# A nanobody interface on the Giardia intestinalis EVE domain-containing protein

Target sequence: MFSTSDALDMGADTQLSGIRTDLINAMNAKPRYILKTNANMVSFKDILKASEQDGSYMYAGITKPADRVLVSRLQLHDQALLIHSAPARMAGAHAIVEVAGRPQAYFDLSLRRQAHRVPLRYIRTLQRVIPLKLLVQVGRELEIELFSEKRRLTIDQITEAQFMALLKLEESREEVDDEATKPSDSSSHSDINY

Starting nanobody (VHH): QLQLQESGPGLVKPSETLSLTCTVSGGSITSGGYYFGWIRQPPGKGLEWIGDIFNGRYAIYNPSLENRVTISVDTSKNQFSLKLSSVTAADTAVYYCARNPLLGLSPLDFDVRGQGTLVTVSS

A model of the two together, with the target as the first chain:
Amino acid sequence: MFSTSDALDMGADTQLSGIRTDLINAMNAKPRYILKTNANMVSFKDILKASEQDGSYMYAGITKPADRVLVSRLQLHDQALLIHSAPARMAGAHAIVEVAGRPQAYFDLSLRRQAHRVPLRYIRTLQRVIPLKLLVQVGRELEIELFSEKRRLTIDQITEAQFMALLKLEESREEVDDEATKPSDSSSHSDINY
Amino acid sequence: QLQLQESGPGLVKPSETLSLTCTVSGGSITSGGYYFGWIRQPPGKGLEWIGDIFNGRYAIYNPSLENRVTISVDTSKNQFSLKLSSVTAADTAVYYCARNPLLGLSPLDFDVRGQGTLVTVSS
């Protein structure tokens, strides 16, 4: 909403405009997230269904220490790109979800350990699934820690620029190398001319 | 130092297909961290993004052109190509191939651009 150009709407001089622009940019900077799930346990369809029926889906059982710290800092309306790591037929980015309430620490009786849970709300399904292989390739080039080989995170905070770069892939389509195979009327089965 | 060079016919008849090739030297078209793609500048107008391809395989096109445009790659020649079908006089422009970082804020945030080649659509 606010941008560098919006600083001029207030009629401030150059010095005040520069300071105000920095403050506006800091206030408008929003953290973005990636949430990775196994679709056999929690799929984007489960979150959609619960969001339609109950207003939110309680995403629970978050036990890894790094994930719990990050989850404890989530705020209402924080958005995440929802990706599935498994099964293979579901692997990739499927949806955008948002934080729908305050994260909670709790003792998970079935896991017998401290955990976090957070209500999530479904925002939208992507126009097409972004394949996991492509996500990993781009994510590593963007230096996103969740896609690194060294970390086994399920939740990661990323910048707005990284989030938008990943979302660009929603519009991508796979193209075939034009010169990799010779199209051929020379196949042995043809009654086509020469 | 990476360089981009456009090649192809400078004159195309209406309703035919405009076809250009970009040859990349000093780097690979499958380099991570970058899109490779096409932009154009019609006479007296600003730059217009046509489309990009990532990793030699995944393309994103300007929605206003996407039903007429294909970007393709020949990795063995380190080249990528533009095909724009059903051209009209409105497609007359200087065409540039370009490299754009993945974190670019817009499709026109290229960091390397070719010299450009004028393509005129005329009978």

The site comprised helical stretches of the target, from Leu134 to Leu142 and from Ala161 to Glu171, and the loop from Ser172 to Glu175. At the start, the binder's CDR1 met target Glu141 and Lys168, CDR2 covered Leu134 and Val138 and ran along the loop, and CDR3 rested against Leu142.

Numbering is sequential along each chain, with no antibody scheme. All structures were modelled, and their binding effects were computed rather than measured. Each mutant was made from and compared with the parent, meaning the best design up to that point.

## Contacts around target Leu134 and Lys168

The first mutant, Tyr35Asp with Ala59Val, was predicted to bind far more weakly. In the parent, Tyr35 lay against target Lys168, while Ala59 made a backbone hydrogen bond with target Arg173 and touched Glu175. The mutant had no reliable placement on the target, so the two effects could not be separated.

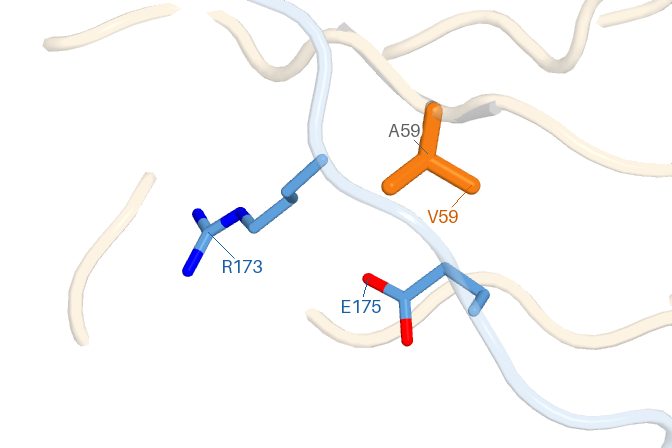
Ala59Val is overlaid on the parent's pose near target Arg173 and Glu175, with the old side chain gray, the new one orange and the target residues blue. In every panel, a dashed line is a polar contact in that particular model; the text goes by what most predictions agree on, which may be fewer bonds.

Tyr58His with Leu102Asp was expected to reduce affinity sharply. Binder Tyr58 had contacted target Leu134 and Glu174, and binder Leu102 had contacted Glu141 and Leu142. No dependable complex emerged, although an aspartate beside Glu141 would plausibly be repelled.

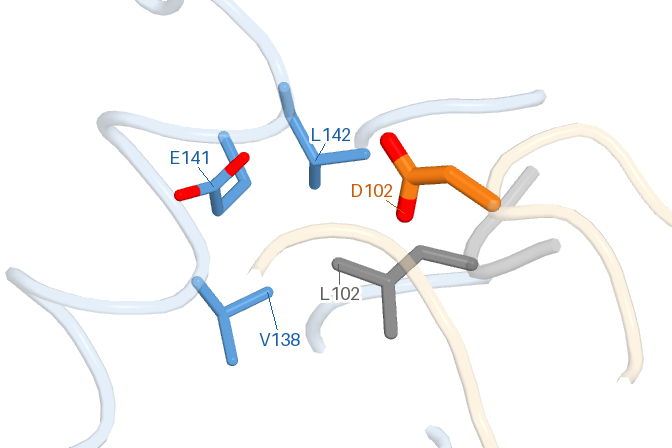
Leu102Asp is overlaid on the parent's pose beside target Val138, Glu141 and Leu142.

Tyr58Glu alone gave a large predicted loss. Its binding geometry was uncertain, but a carboxylate probably suited neither of the tyrosine's target partners, the hydrophobic Leu134 and the acidic Glu174.

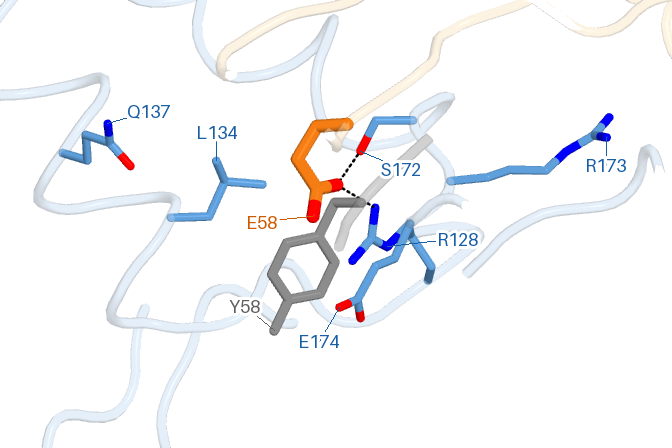
Tyr58Glu is shown with target Leu134, Arg173 and Glu174.

Tyr35Phe with Tyr58Phe was predicted to impair binding severely. The rings that had met target Lys168 and Leu134 remained, yet the binder could not be placed with confidence. At least one of the two hydroxyls apparently mattered.

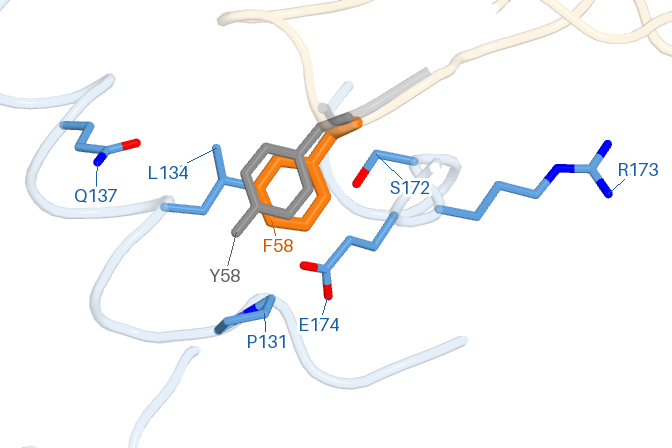
Tyr58Phe is superimposed on the parent's pose near target Leu134 and Glu174.

Tyr61Val with Leu102Asp was predicted to weaken binding greatly. Binder Tyr61 had leaned on target Arg173 and hydrogen-bonded to Glu175, a bond that valine's side chain cannot make. With no trustworthy pose, its role could not be distinguished from that of the aspartate near target Glu141.

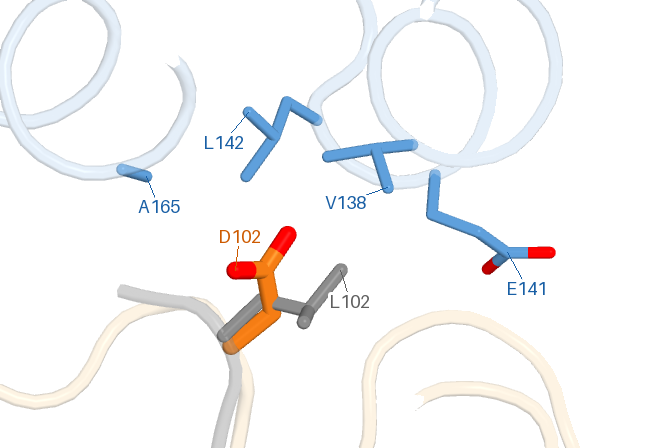
Leu102Asp is set on the parent's pose among target Val138, Glu141, Leu142 and Ala165.

For Gly32Ala with Tyr35Ile, the predicted loss was large. Binder Gly32 had only grazed target Glu141, whereas Tyr35 had offered Lys168 a broad ring. Losing that ring may have contributed, but the model was too uncertain to tell.

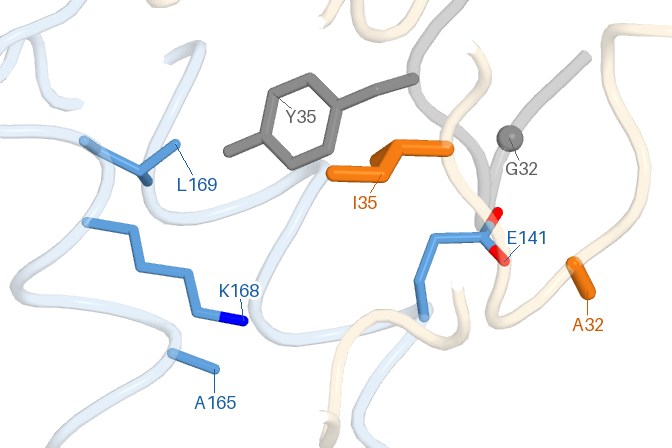
Tyr35Ile and Gly32Ala appear with target Glu141, Ala165, Lys168 and Leu169.

## The helical face around target Val138

Phe54Tyr was predicted to bind far more tightly, and it became the parent. This CDR2 ring kept its contacts with target Leu134 and Val138 and added Gln137, although binder Gly33 lost its backbone hydrogen bond to Glu141. Tyrosine probably suited a hydrophobic patch with a polar rim.

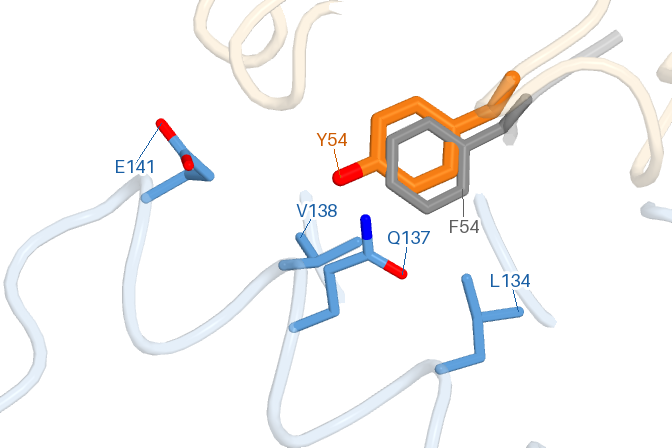
Phe54Tyr is shown against target Leu134, Gln137, Val138 and Glu141.

On this parent, Tyr35Phe with Ser106Asp was expected to reduce affinity greatly. The binder shifted, Phe35 scarcely reached target Lys168, and binder Leu102 left Glu141. Position 106 had no consistent target contact before or after.

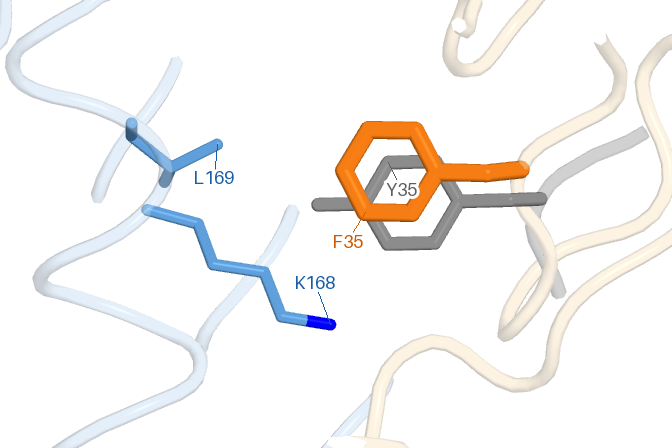
Tyr35Phe is shown beside target Lys168 and Leu169.

Combining Tyr35Leu, Tyr54Glu and Tyr58Ser brought a large predicted loss. The edits removed three rings that had covered target residues including Lys168, Val138 and Leu134. No credible pose was found, presumably because so much packing surface was gone.

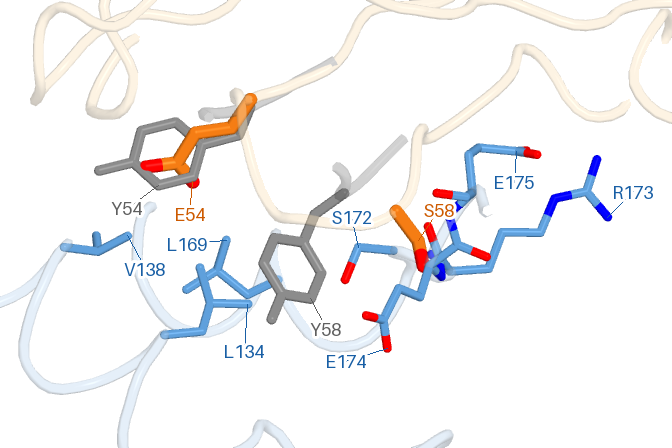
Tyr54Glu and Tyr58Ser are overlaid on the parent's pose near target Leu134, Val138 and Glu174.

The mutant carrying Tyr35Phe, Tyr54Ile and Arg57Lys was predicted to bind much more weakly. Binder Arg57 had formed a salt bridge with target Glu174, touched Pro183 and paired its backbone with Glu175. Lysine kept the charge, but two tyrosines changed too, and the unreliable model singled out no edit.

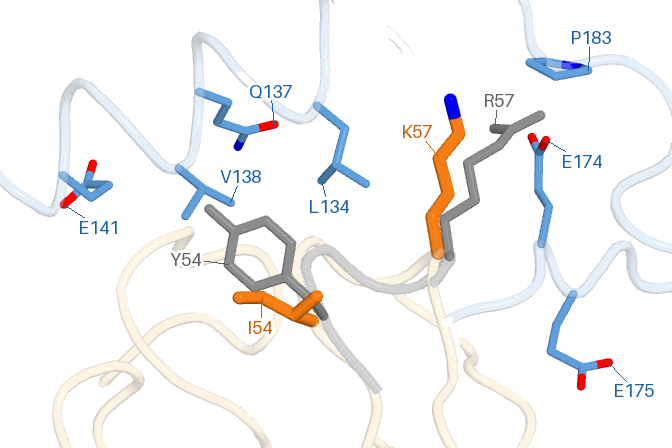
Arg57Lys and Tyr54Ile are placed on the parent's pose with target Leu134, Val138, Glu174, Glu175 and Pro183.

Tyr54Asn with Leu102Arg was predicted to impair binding heavily. Both edits put polar groups where the parent had covered hydrophobic target residues, namely Leu134, Val138 and Leu142. Arginine could in principle pair with target Glu141, but no convincing complex supported this.

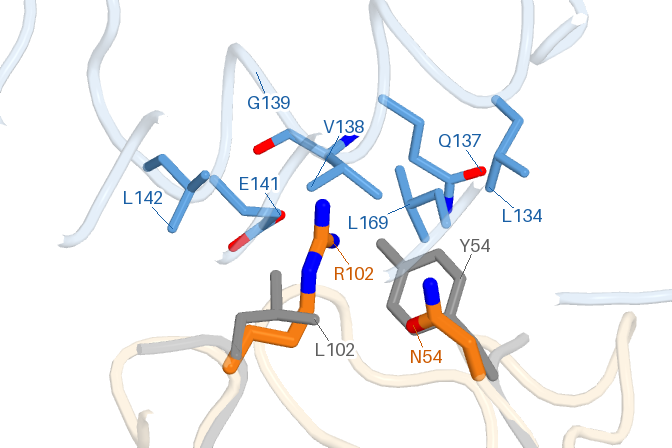
Leu102Arg and Tyr54Asn are superimposed on the parent's pose near target Leu134, Val138, Glu141 and Leu142.

By itself, Tyr54Leu was predicted to weaken binding. Leucine only brushed target Leu134, Val138 and Leu169 and gave up Gln137. Hydrophobicity seemed insufficient without the reach and flat face of a ring.

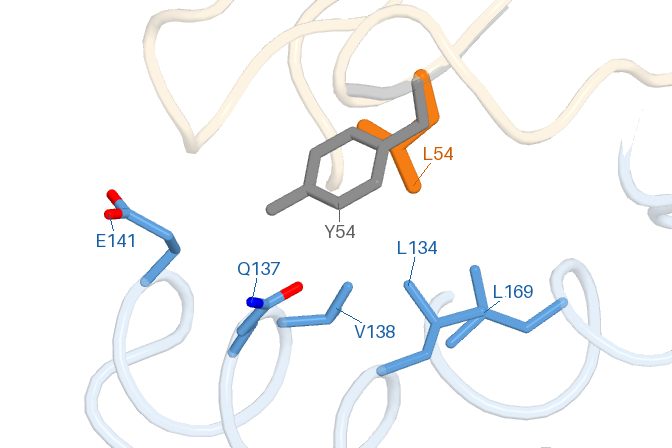
Tyr54Leu appears among target Leu134, Gln137, Val138, Glu141 and Leu169.

## Target Lys168 and the adjoining loop

Tyr35Phe alone produced a large predicted loss. The pose moved and the ring made only glancing contact with target Lys168, while binder Leu102 traded its contact with Glu141 for a backbone hydrogen bond to Lys168. Tyrosine's extra length or polarity may have helped seat the binder.

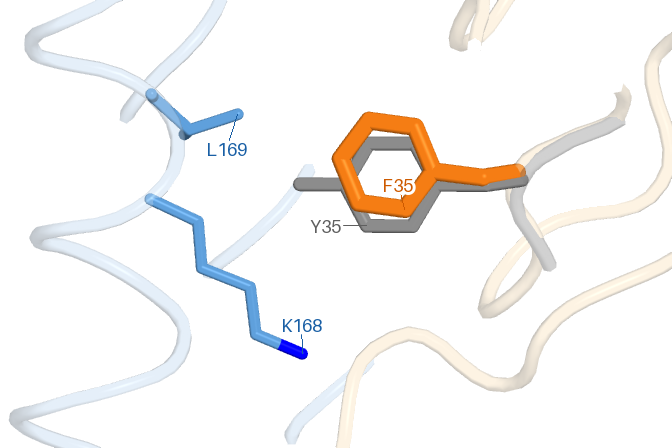
Tyr35Phe is shown by target Lys168 and Leu169, with the parent overlaid on the new pose.

Tyr54Phe with Tyr61Arg was expected to reduce affinity steeply. It reversed the favorable edit at 54 and removed binder Tyr61's contacts with target Arg173 and Glu175. Repulsion from Arg173 was possible, though the binder's placement was unresolved.

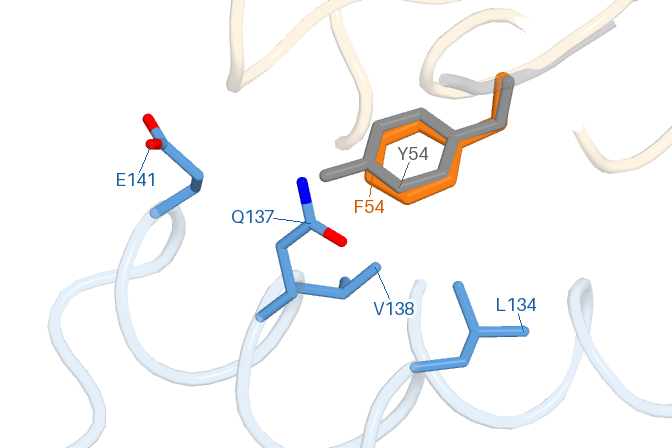
Tyr54Phe is overlaid on the parent's pose beside target Leu134, Gln137, Val138 and Glu141.

Together, Asp52Gln, Tyr58Leu and Tyr61Lys were predicted to impair binding. Binder Asp52's salt bridge to target Lys168 disappeared. In a shifted pose, Leu58 met target Leu134, Arg173 and Glu175, Lys61 paired with Glu174, and binder Gly33 and Tyr54 gained hydrogen bonds to Glu141. The new contacts apparently did not compensate, as Tyr35 also left Lys168 and binder Arg57 and Ala59 lost their backbone bonds to the loop.

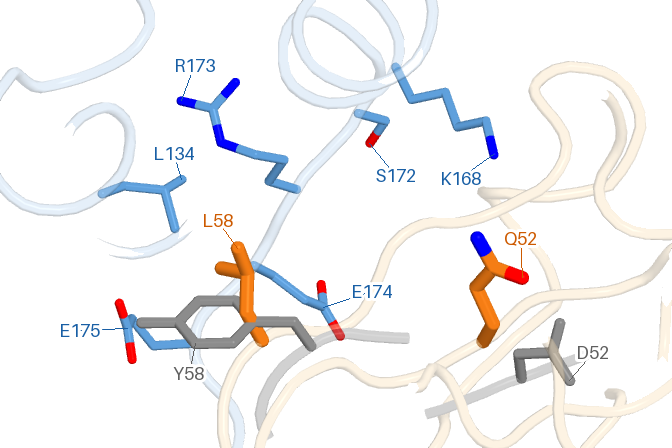
Tyr58Leu and Asp52Gln are shown with target Leu134, Lys168 and Ser172 through Glu175.

## CDR1, CDR3 and the target helices

Ile29Val with Phe36Trp was predicted to improve binding, and both edits were carried forward. Neither position consistently touched the target before or after. Elsewhere, binder Gly33 regained its backbone bond to target Glu141, and Tyr54 gained packing and a hydrogen bond there, while Leu102 lost that contact. The effect was probably indirect, perhaps through the shape of CDR1.

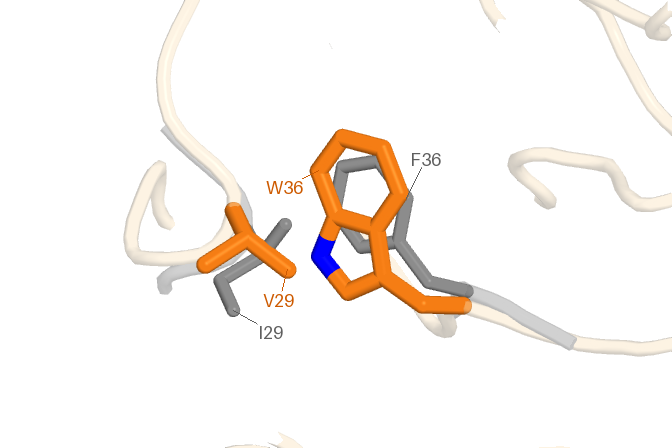
Ile29Val and Phe36Trp are shown with the parent overlaid on the new pose and no target residue near enough to draw.

Tyr54Leu, Leu103Ile and Leu105Thr gave a large predicted loss. In an altered pose, Leu54 skimmed the hydrophobic patch and lacked the hydrogen bond to target Glu141. Ile103 kept target Leu142 and Ala161 but lost Gln162, and position 105 still made no lasting contact. The earlier single edit suggested that Leu54 explained part of the loss.

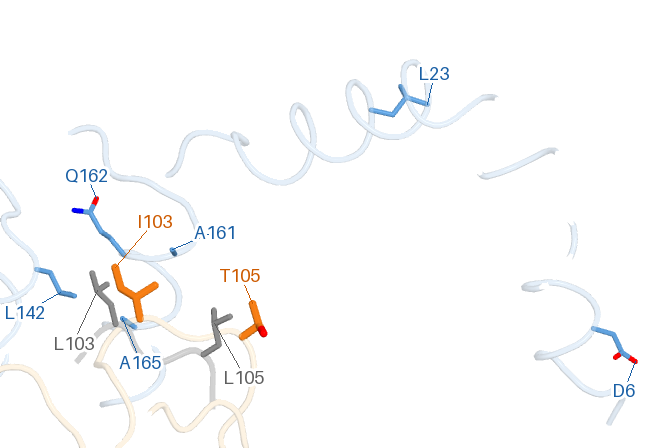
Leu103Ile and Leu105Thr appear with target Leu142, Ala161, Gln162 and Ala165.

Tyr35Trp, Ala59Val and Asn100Thr were expected to enhance affinity, and all three were kept. The pose shifted, with Trp35 spanning target Lys168 and Leu169. Val59 retained the backbone bond to target Arg173 and the contact with Glu175, and added packing against Arg173. Position 100 had no steady contact in either form. The wider packing plausibly helped, but no edit was tested alone.

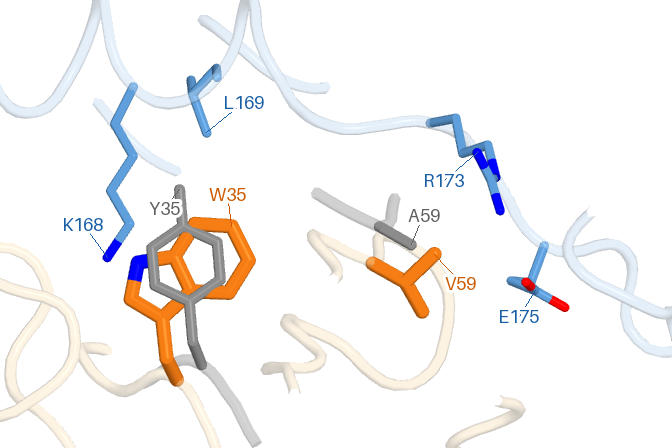
Ala59Val and Tyr35Trp are shown with target Lys168, Leu169, Arg173 and Glu175.

## The whole interface

The best design carried Ile29Val, Tyr35Trp, Phe36Trp, Phe54Tyr, Ala59Val and Asn100Thr. Its interface was modelled with confidence, and it was predicted to bind far more tightly than the start.

Final sequence: QLQLQESGPGLVKPSETLSLTCTVSGGSVTSGGYWWGWIRQPPGKGLEWIGDIYNGRYVIYNPSLENRVTISVDTSKNQFSLKLSSVTAADTAVYYCARTPLLGLSPLDFDVRGQGTLVTVSS

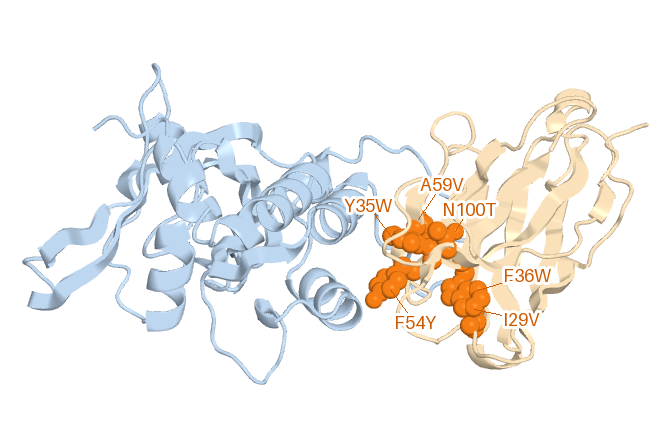
The final complex is shown with the target pale blue, the binder pale orange and the side chains that differ from the start as orange spheres.

The predictions favored large aromatics bearing a polar group against the target helices. Tyrosine at binder position 54, covering Leu134 and Val138 and reaching Gln137 and Glu141, had the clearest support. Position 35 favored tyrosine or, alongside other edits, tryptophan over Lys168. Binder Leu102 and Leu103 covered target Leu142, Gly33 and Asn55 supplied hydrogen bonds, and the Val29 and Trp36 pair seemed to help indirectly.

Along the target loop, the favored designs kept backbone pairing through binder Arg57 and a small hydrophobic residue at 59, the Arg57 salt bridge to Glu174, and packing by Tyr58, Ile60 and Tyr61.

The predictions argued against phenylalanine at 35, leucine at 54 and glutamate at 58, each tested alone. Charged residues at 102, replacements for Tyr61 and loss of the Asp52 salt bridge also looked worth avoiding, though that evidence came only from combined edits.